Interviewer: What chemical problem does this site on yeast catabolic L-serine/threonine dehydratase, CHA1, pose for an 87-residue minibinder?

The target sequence is: SIVYNKTPLLRQFFPGKASAQFFLKYECLQPSGSFKSRGIGNLIMKSAIRIQKDGKRSPQVFASSGGNAGFAAATACQRLSLPCTVVVPTATKKRMVDKIRNTGAQVIVSGAYWKEADTFLKTNVMNKIDSQVIEPIYVHPFDNPDIWEGHSSMIDEIVQDLKSQHISVNKVKGIVCSVGGGGLYNGIIQGLERYGLADRIPIVGVETNGCHVFNTSLKIGQPVQFKKITSIATSLGTAVISNQTFEYARKYNTRSVVIEDKDVIETCLKYTHQFNMVIEPACGAALHLGYNTKILENALGSKLAADDIVIIIACGGSSNTIKDLEEALDSMRKKDTPVIEVADNFIFPEKNIVNLKSA

The starting binder is: MDPEVQKRIDEFRKRVEEVWKKAQELFDKGNTEEAMEILLDLYLEIMKFYEETGDSRFLDIALEVMERILKLEEEAMELAIRELFEE

Folding the sequences together gives this model.
């Protein structure tokens, strides 16, 4: 597509004993540095074309994320030559503000956290456009069917690459992906459905302790909302998951794994040291299962043979530096694991929260 | 109405067919990314003239280029699906 790249599917050899064959889908090579290019790019492109074909108004794009979603929106707009305004919370790192501005997007810093930035975007920016001339394209970070459709394209590429490498899809015993709001997961499910594989290939959804809404929702048997998000994996830091994500997880063979922030950051730093690629904690959470196949096998409920294939979505992300990760790790060696609180309309004991430590 | 604008319109229509032929050759050889790039470059150039002139004929031509981009994307997906079911 013109808004995202086809990315490689490559064999990844993790140090240590021989294990299953791991293949990484390198979404870190997307134009915005993450899989977000696929879904957000698709939403923007399709919306802009529709608006332009109507011929009545000009499209303009509006996003309220200082992370990968906002950067993906800005990147897609740079490529399509569309006006883009991104409102980011005050805590957004200067490096990310600069990256978004460097695409040509207008960046407004407002709000202490995402909801306040989003409210400012809607009430102080979008509400004041000339609606007779401009039709706004609002970019949700994950919860939109056009976003899921765009993400699903990675499965088309995976199927093509397996065929070109003469690898039977029957060898694939799992797909590992990180889960925040569920957009990536929804896209993977939709892609697998297109090939009749969604019932056959289990997905292992990975979260970090402190933003593990997906895991908790599955355990309780209904969607939950966290009162506070305490994990360093800010790309996974949503208080709720998409309703569609919960529905898919009920329908299909999906497994859930929760990793501690400390273990994830150590994995990120280890991966950078061994393979010269900087990754975010959200990506490191999924890669952690490549380093720790016992965790993966427990989640799948079976041992992996040496010729079994597991695909890990290297979701990417561009909000962290190595220094950020080192500082976070040092800070954690001085502090205890955060306690999880659920929103007032959901009550459960803290002892029911699953905490998984690296092997 | 403007003879200079009409000349530009005619030139763009001719270039669309030339670039489309090249993009199809690249696509058939498996160079899908390059095929998309040359079509996108043309789309953006035409849109610039639309923005400068306000003449909707440039928008019409640019949208024709975008439709061809979408056609190639659809063909790539249909090929992948067909190859899976043929095995």

Designer: The site mixes nonpolar side chains with charged and polar ones, so a binder must cover greasy surface without stranding groups that need water or a partner. The starting design has no reliably predicted placement on it. Every structure and outcome we discuss is computed, not measured.

Interviewer: Could I81L cost the binder some of its grip?

Designer: No, the predicted grip stays about as before. This mutation in the binder's third helix only moves a branch along a nonpolar side chain. Placement remains uncertain, so there are no contacts to interpret. The starting design remains the template, the best design so far, on which each variant is built.

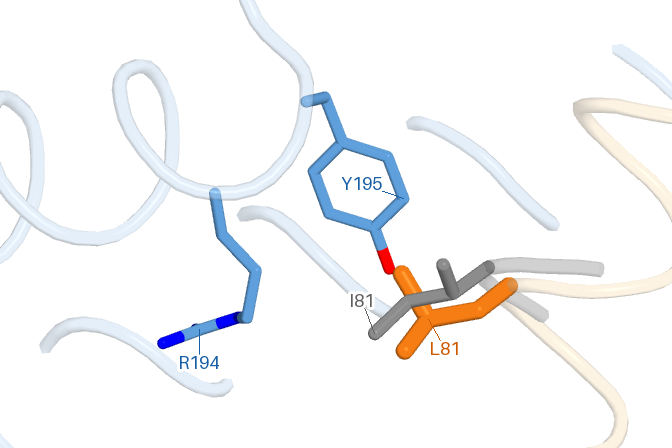
I81L is shown near target R194 and Y195, with the old side chain gray, the new one orange and target residues blue. In every panel, a dashed line is a polar contact in that particular model; a bond that most other predictions lack is treated as absent in the text.

Interviewer: Predict the direction in which E67D with A80Q shifts affinity.

Designer: Neither direction; predicted affinity is about unchanged. This variant does settle into a position, with two third-helix residues engaged: binder D67 forms a salt bridge with target K53, and binder Q80 rests against and hydrogen-bonds to target Q160. These plausible polar contacts bring no clear benefit, and neither mutation is kept.

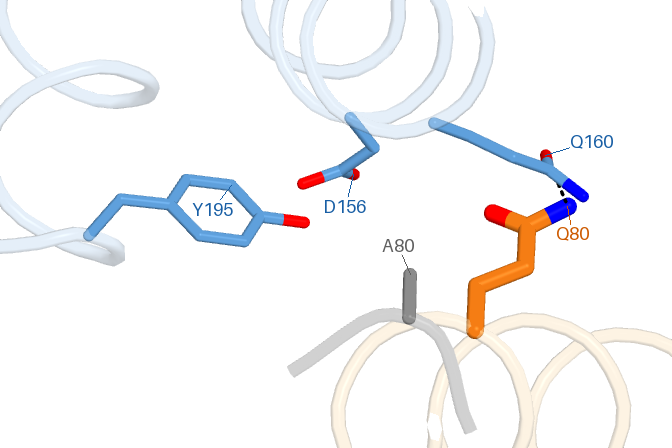
A80Q is shown with target D156, Q160 and Y195.

Interviewer: Does Y50W with I81L leave binding unchanged?

Designer: No, predicted binding goes down. Since I81L alone is neutral, suspicion falls on the bulkier tryptophan in the binder's second helix, at least in this pairing. Without a dependable placement, contacts cannot explain the loss. The template stays.

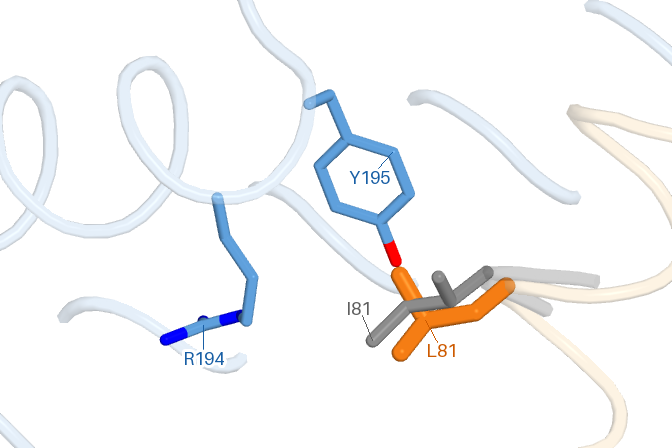
I81L, from the variant with Y50W, is shown with target R194 and Y195.

Interviewer: Say we put M1S, D60E and I81L into the binder. Gain, loss, or no real change?

Designer: A predicted gain, and the binder now has a defined placement. In its third helix, L81 lies against target Y195 and E60 grazes target Q52, while the serine at its N-terminus makes no lasting contact. Leucine suits an aromatic neighbor, but I81L does little alone, so the credit belongs to the combination. This becomes the template.

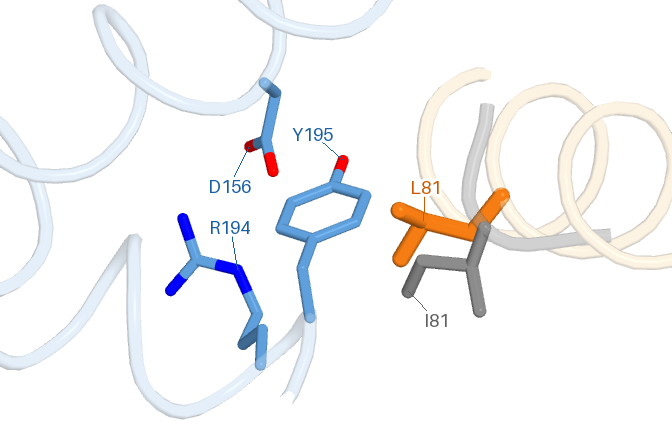
I81L, from the variant with M1S and D60E, is shown with target D156, R194 and Y195.

Interviewer: What happens to binding if we go with L70V?

Designer: Nothing really; it is predicted to be roughly unchanged. Binder L70, midway along the third helix, contacts target M45 and I49. The smaller valine keeps both and also touches target K46. Binder E74 gains a salbridge to that lysine but also approaches the like-charged target E149, so the effects may offset each other. Leucine stays.

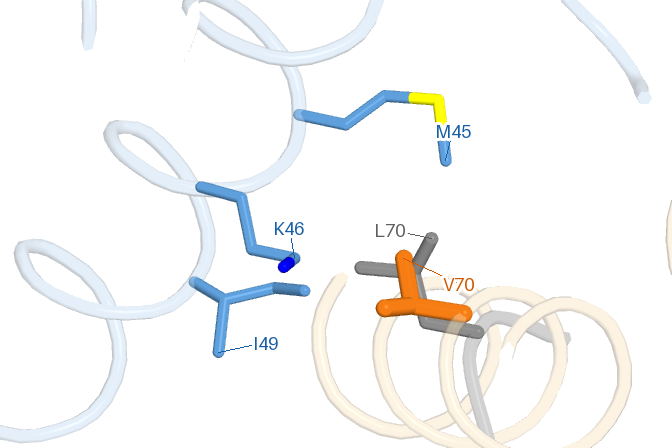
L70V is shown with target M45, K46 and I49.

Interviewer: Could L84F loosen the binder's hold?

Designer: No, the predicted hold tightens greatly. Near the end of the third helix, leucine lies against the polar target residues Q160 and K163. Phenylalanine instead reaches target V159, V169, Y195 and L197, and its broad ring probably buries this hydrophobic patch well. Binder L81 also picks up target R194, while binder M77 leaves target D156. This is the new template.

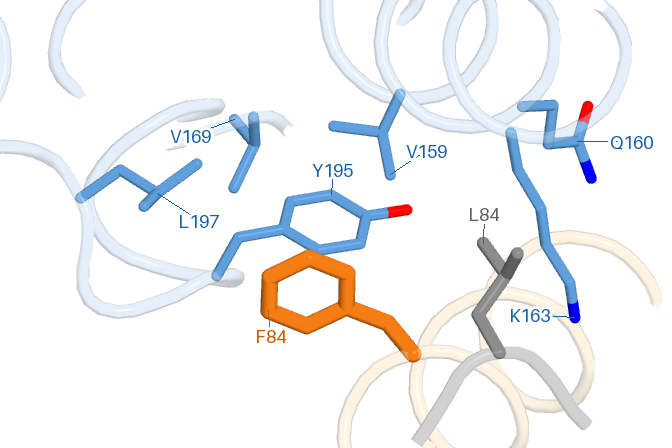
L84F is shown with target V159, Q160, K163, V169, Y195 and L197.

Interviewer: Which way do M36L and F84W together shift affinity?

Designer: Neither way; modelled affinity is about the same. Binder position 36, in the second helix, has no persistent target contact with either side chain. Tryptophan covers the same patch as phenylalanine and adds a hydrogen bond to the backbone of target Y195. The patch seems to accept a larger ring without rewarding it. Neither mutation is carried forward.

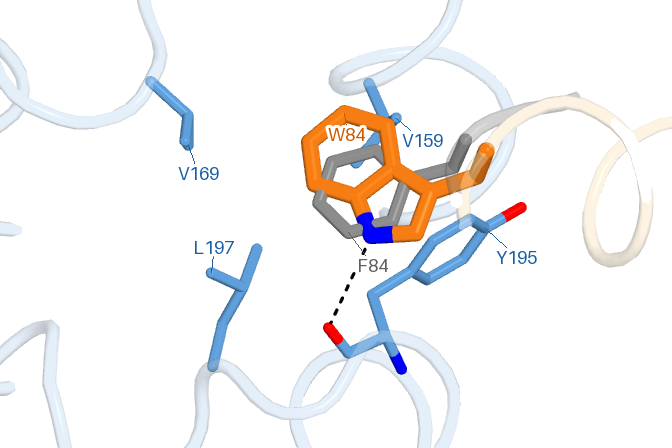
F84W, from the variant with M36L, is shown with target V159, V169, Y195 and L197.

Interviewer: Does combining E60M, M66L and F84W leave binding unchanged?

Designer: Yes, essentially unchanged in the prediction. Binder position 60 trades its glancing contact with target Q52 for one with target G55. Binder L66 keeps target M45 and I49 but loses target L80, which methionine reaches. The tryptophan repeats its backbone hydrogen bond. Small gains and losses could be hiding one another, and the template stays.

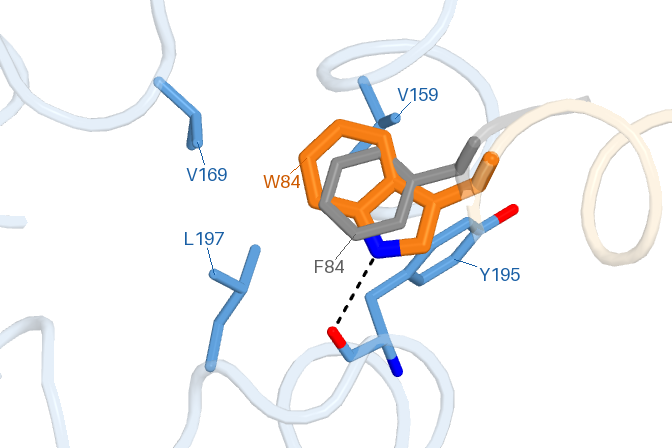
F84W, from the variant with E60M and M66L, is shown with target V159, V169, Y195 and L197.

Interviewer: Say the binder carries E60R. Gain, loss, or no real change?

Designer: A computed gain. Where glutamate only brushes target Q52, arginine hydrogen-bonds to the backbone of target G55, in a loop. Binder E51 gains a hydrogen bond to target S81 and binder L59 meets target P59, although binder E67 loses its salt bridge with target K53. The binder may sit better against this region, but no single contact is established as the cause. R60 joins the template.

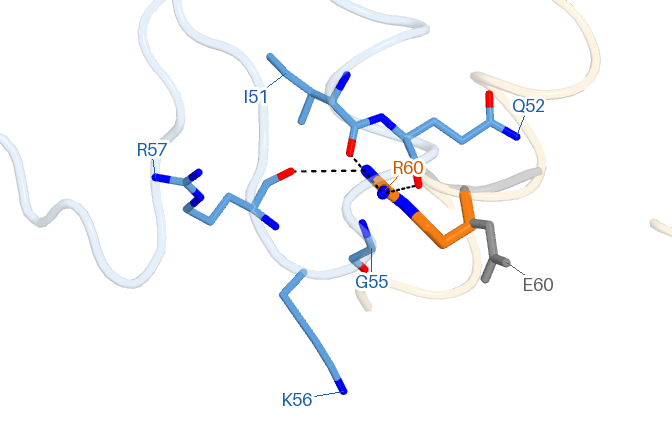
E60R is shown with target I51, Q52, G55, K56 and R57.

Interviewer: What happens to binding with R60K?

Designer: Very little, according to the prediction. Lysine keeps the positive charge but loses the backbone hydrogen bond and only skims target Q52. Elsewhere, binder E83 gains a salt bridge with target K163. The arginine's hydrogen bond therefore looks dispensable, or replaceable. The template keeps arginine.

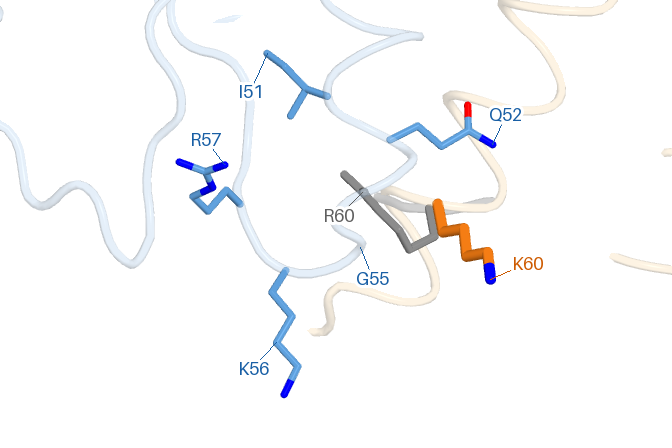
R60K is shown with target I51, Q52, G55, K56 and R57.

Interviewer: Could L63F cost the binder some grip?

Designer: No, the expected grip stays much as before. In the third helix, leucine touches target Q52, while phenylalanine also reaches target A48, P59 and L82. However, binder L59, E51 and E73 lose their contacts with target P59, S81 and S1, respectively. The ring may merely redistribute contacts, and it is not kept.

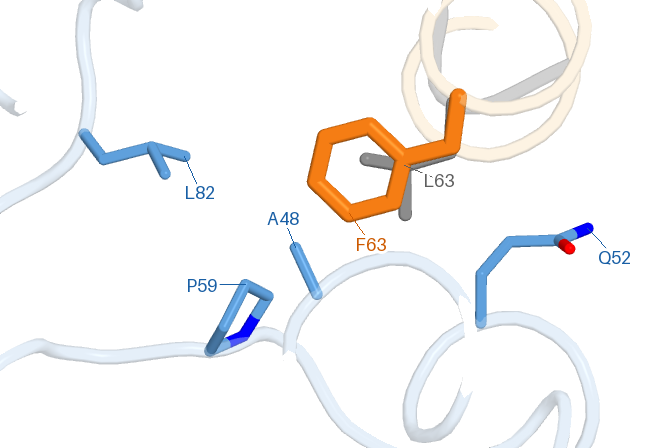
L63F is shown with target A48, Q52, P59 and L82.

Interviewer: Predict the direction in which L79K moves affinity.

Designer: Neither direction; computed affinity is about level. Neither leucine nor lysine steadily touches the target from this third-helix position, which probably explains why a charge is tolerated. The template is unchanged.

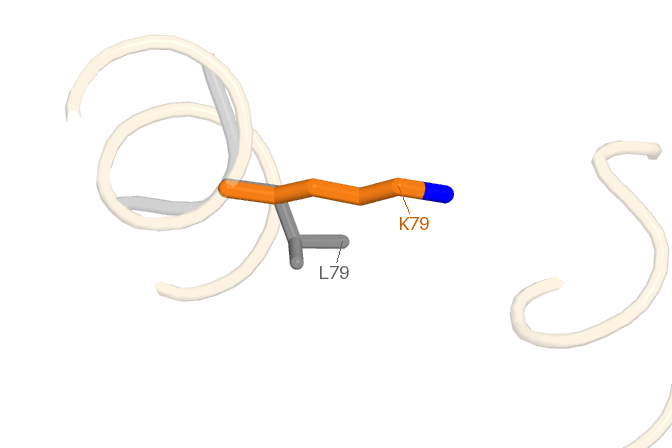
L79K is shown, with no target residue close enough to be drawn.

Interviewer: Does M66L alone leave binding unchanged?

Designer: Yes, predicted binding is about the same. The shorter, branched leucine again holds target M45 and I49 while giving up target L80. That extra reach appears nonessential, though neighboring contacts also rearrange. Methionine stays.

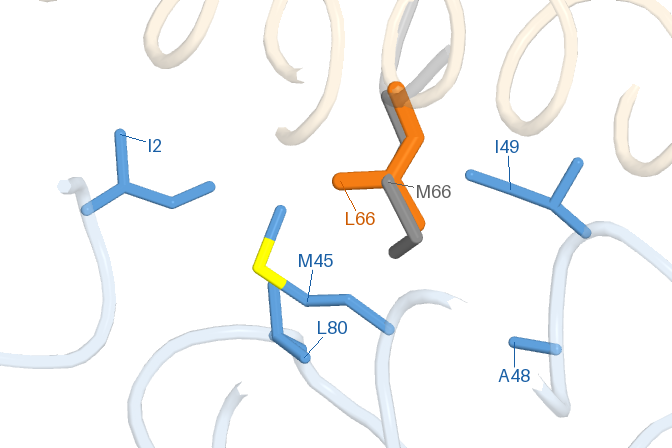
M66L is shown with target I2, M45, A48, I49 and L80.

Interviewer: Say we introduce R60S. Gain, loss, or no real change?

Designer: No real change is predicted. Serine hydrogen-bonds to target Q52 instead of the target G55 backbone, and binder E67 and E74 gain salt bridges with target K53 and K46. Neither length nor positive charge seems required at binder position 60. Shedding glutamate's negative charge might matter, yet the variant containing E60M sheds it without a gain, so the explanation remains open. Arginine stays.

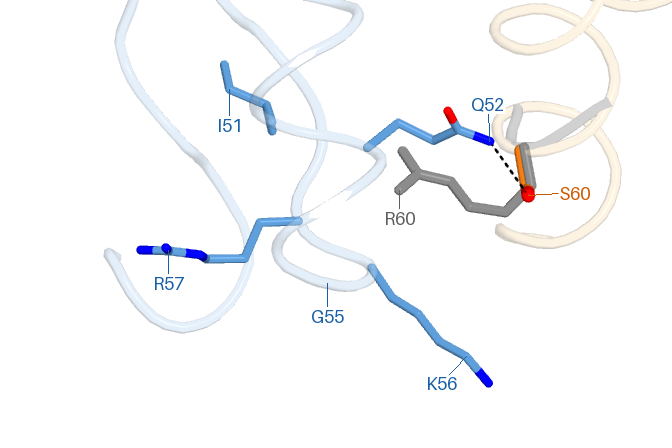
R60S is shown with target I51, Q52, G55, K56 and R57.

Interviewer: Which design comes out best overall?

Designer: The template formed with E60R, which is predicted to bind far better than the start. Relative to the starting sequence, it carries M1S, D60R, I81L and L84F.

Its sequence is: SDPEVQKRIDEFRKRVEEVWKKAQELFDKGNTEEAMEILLDLYLEIMKFYEETGDSRFLRIALEVMERILKLEEEAMELALREFFEE

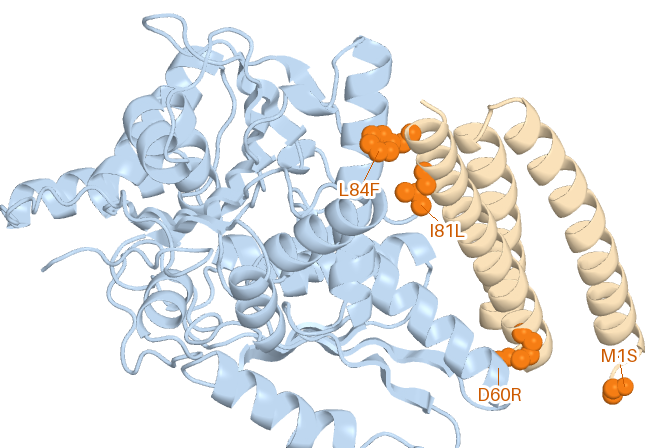
The whole final complex is shown with the target pale blue, the binder pale orange and side chains that differ from the start as orange spheres.

Interviewer: What does this target want from a binder?

Designer: Above all, the predictions favor an aromatic ring at binder position 84, against target V159, V169, Y195 and L197. Phenylalanine suffices, with binder L81 and F85 also covering target Y195. Nonpolar side chains at binder positions 66 and 70 cover target M45 and I49, with some latitude in size. At binder position 60, arginine is favored over glutamate, and lysine or serine does about as well as arginine.

The predictions argue against Y50W, at least alongside I81L, and against returning to leucine at binder position 84. They also discourage adding bulk or polar contacts for their own sake, since a larger side chain or a new salt bridge often leaves predicted binding where it is.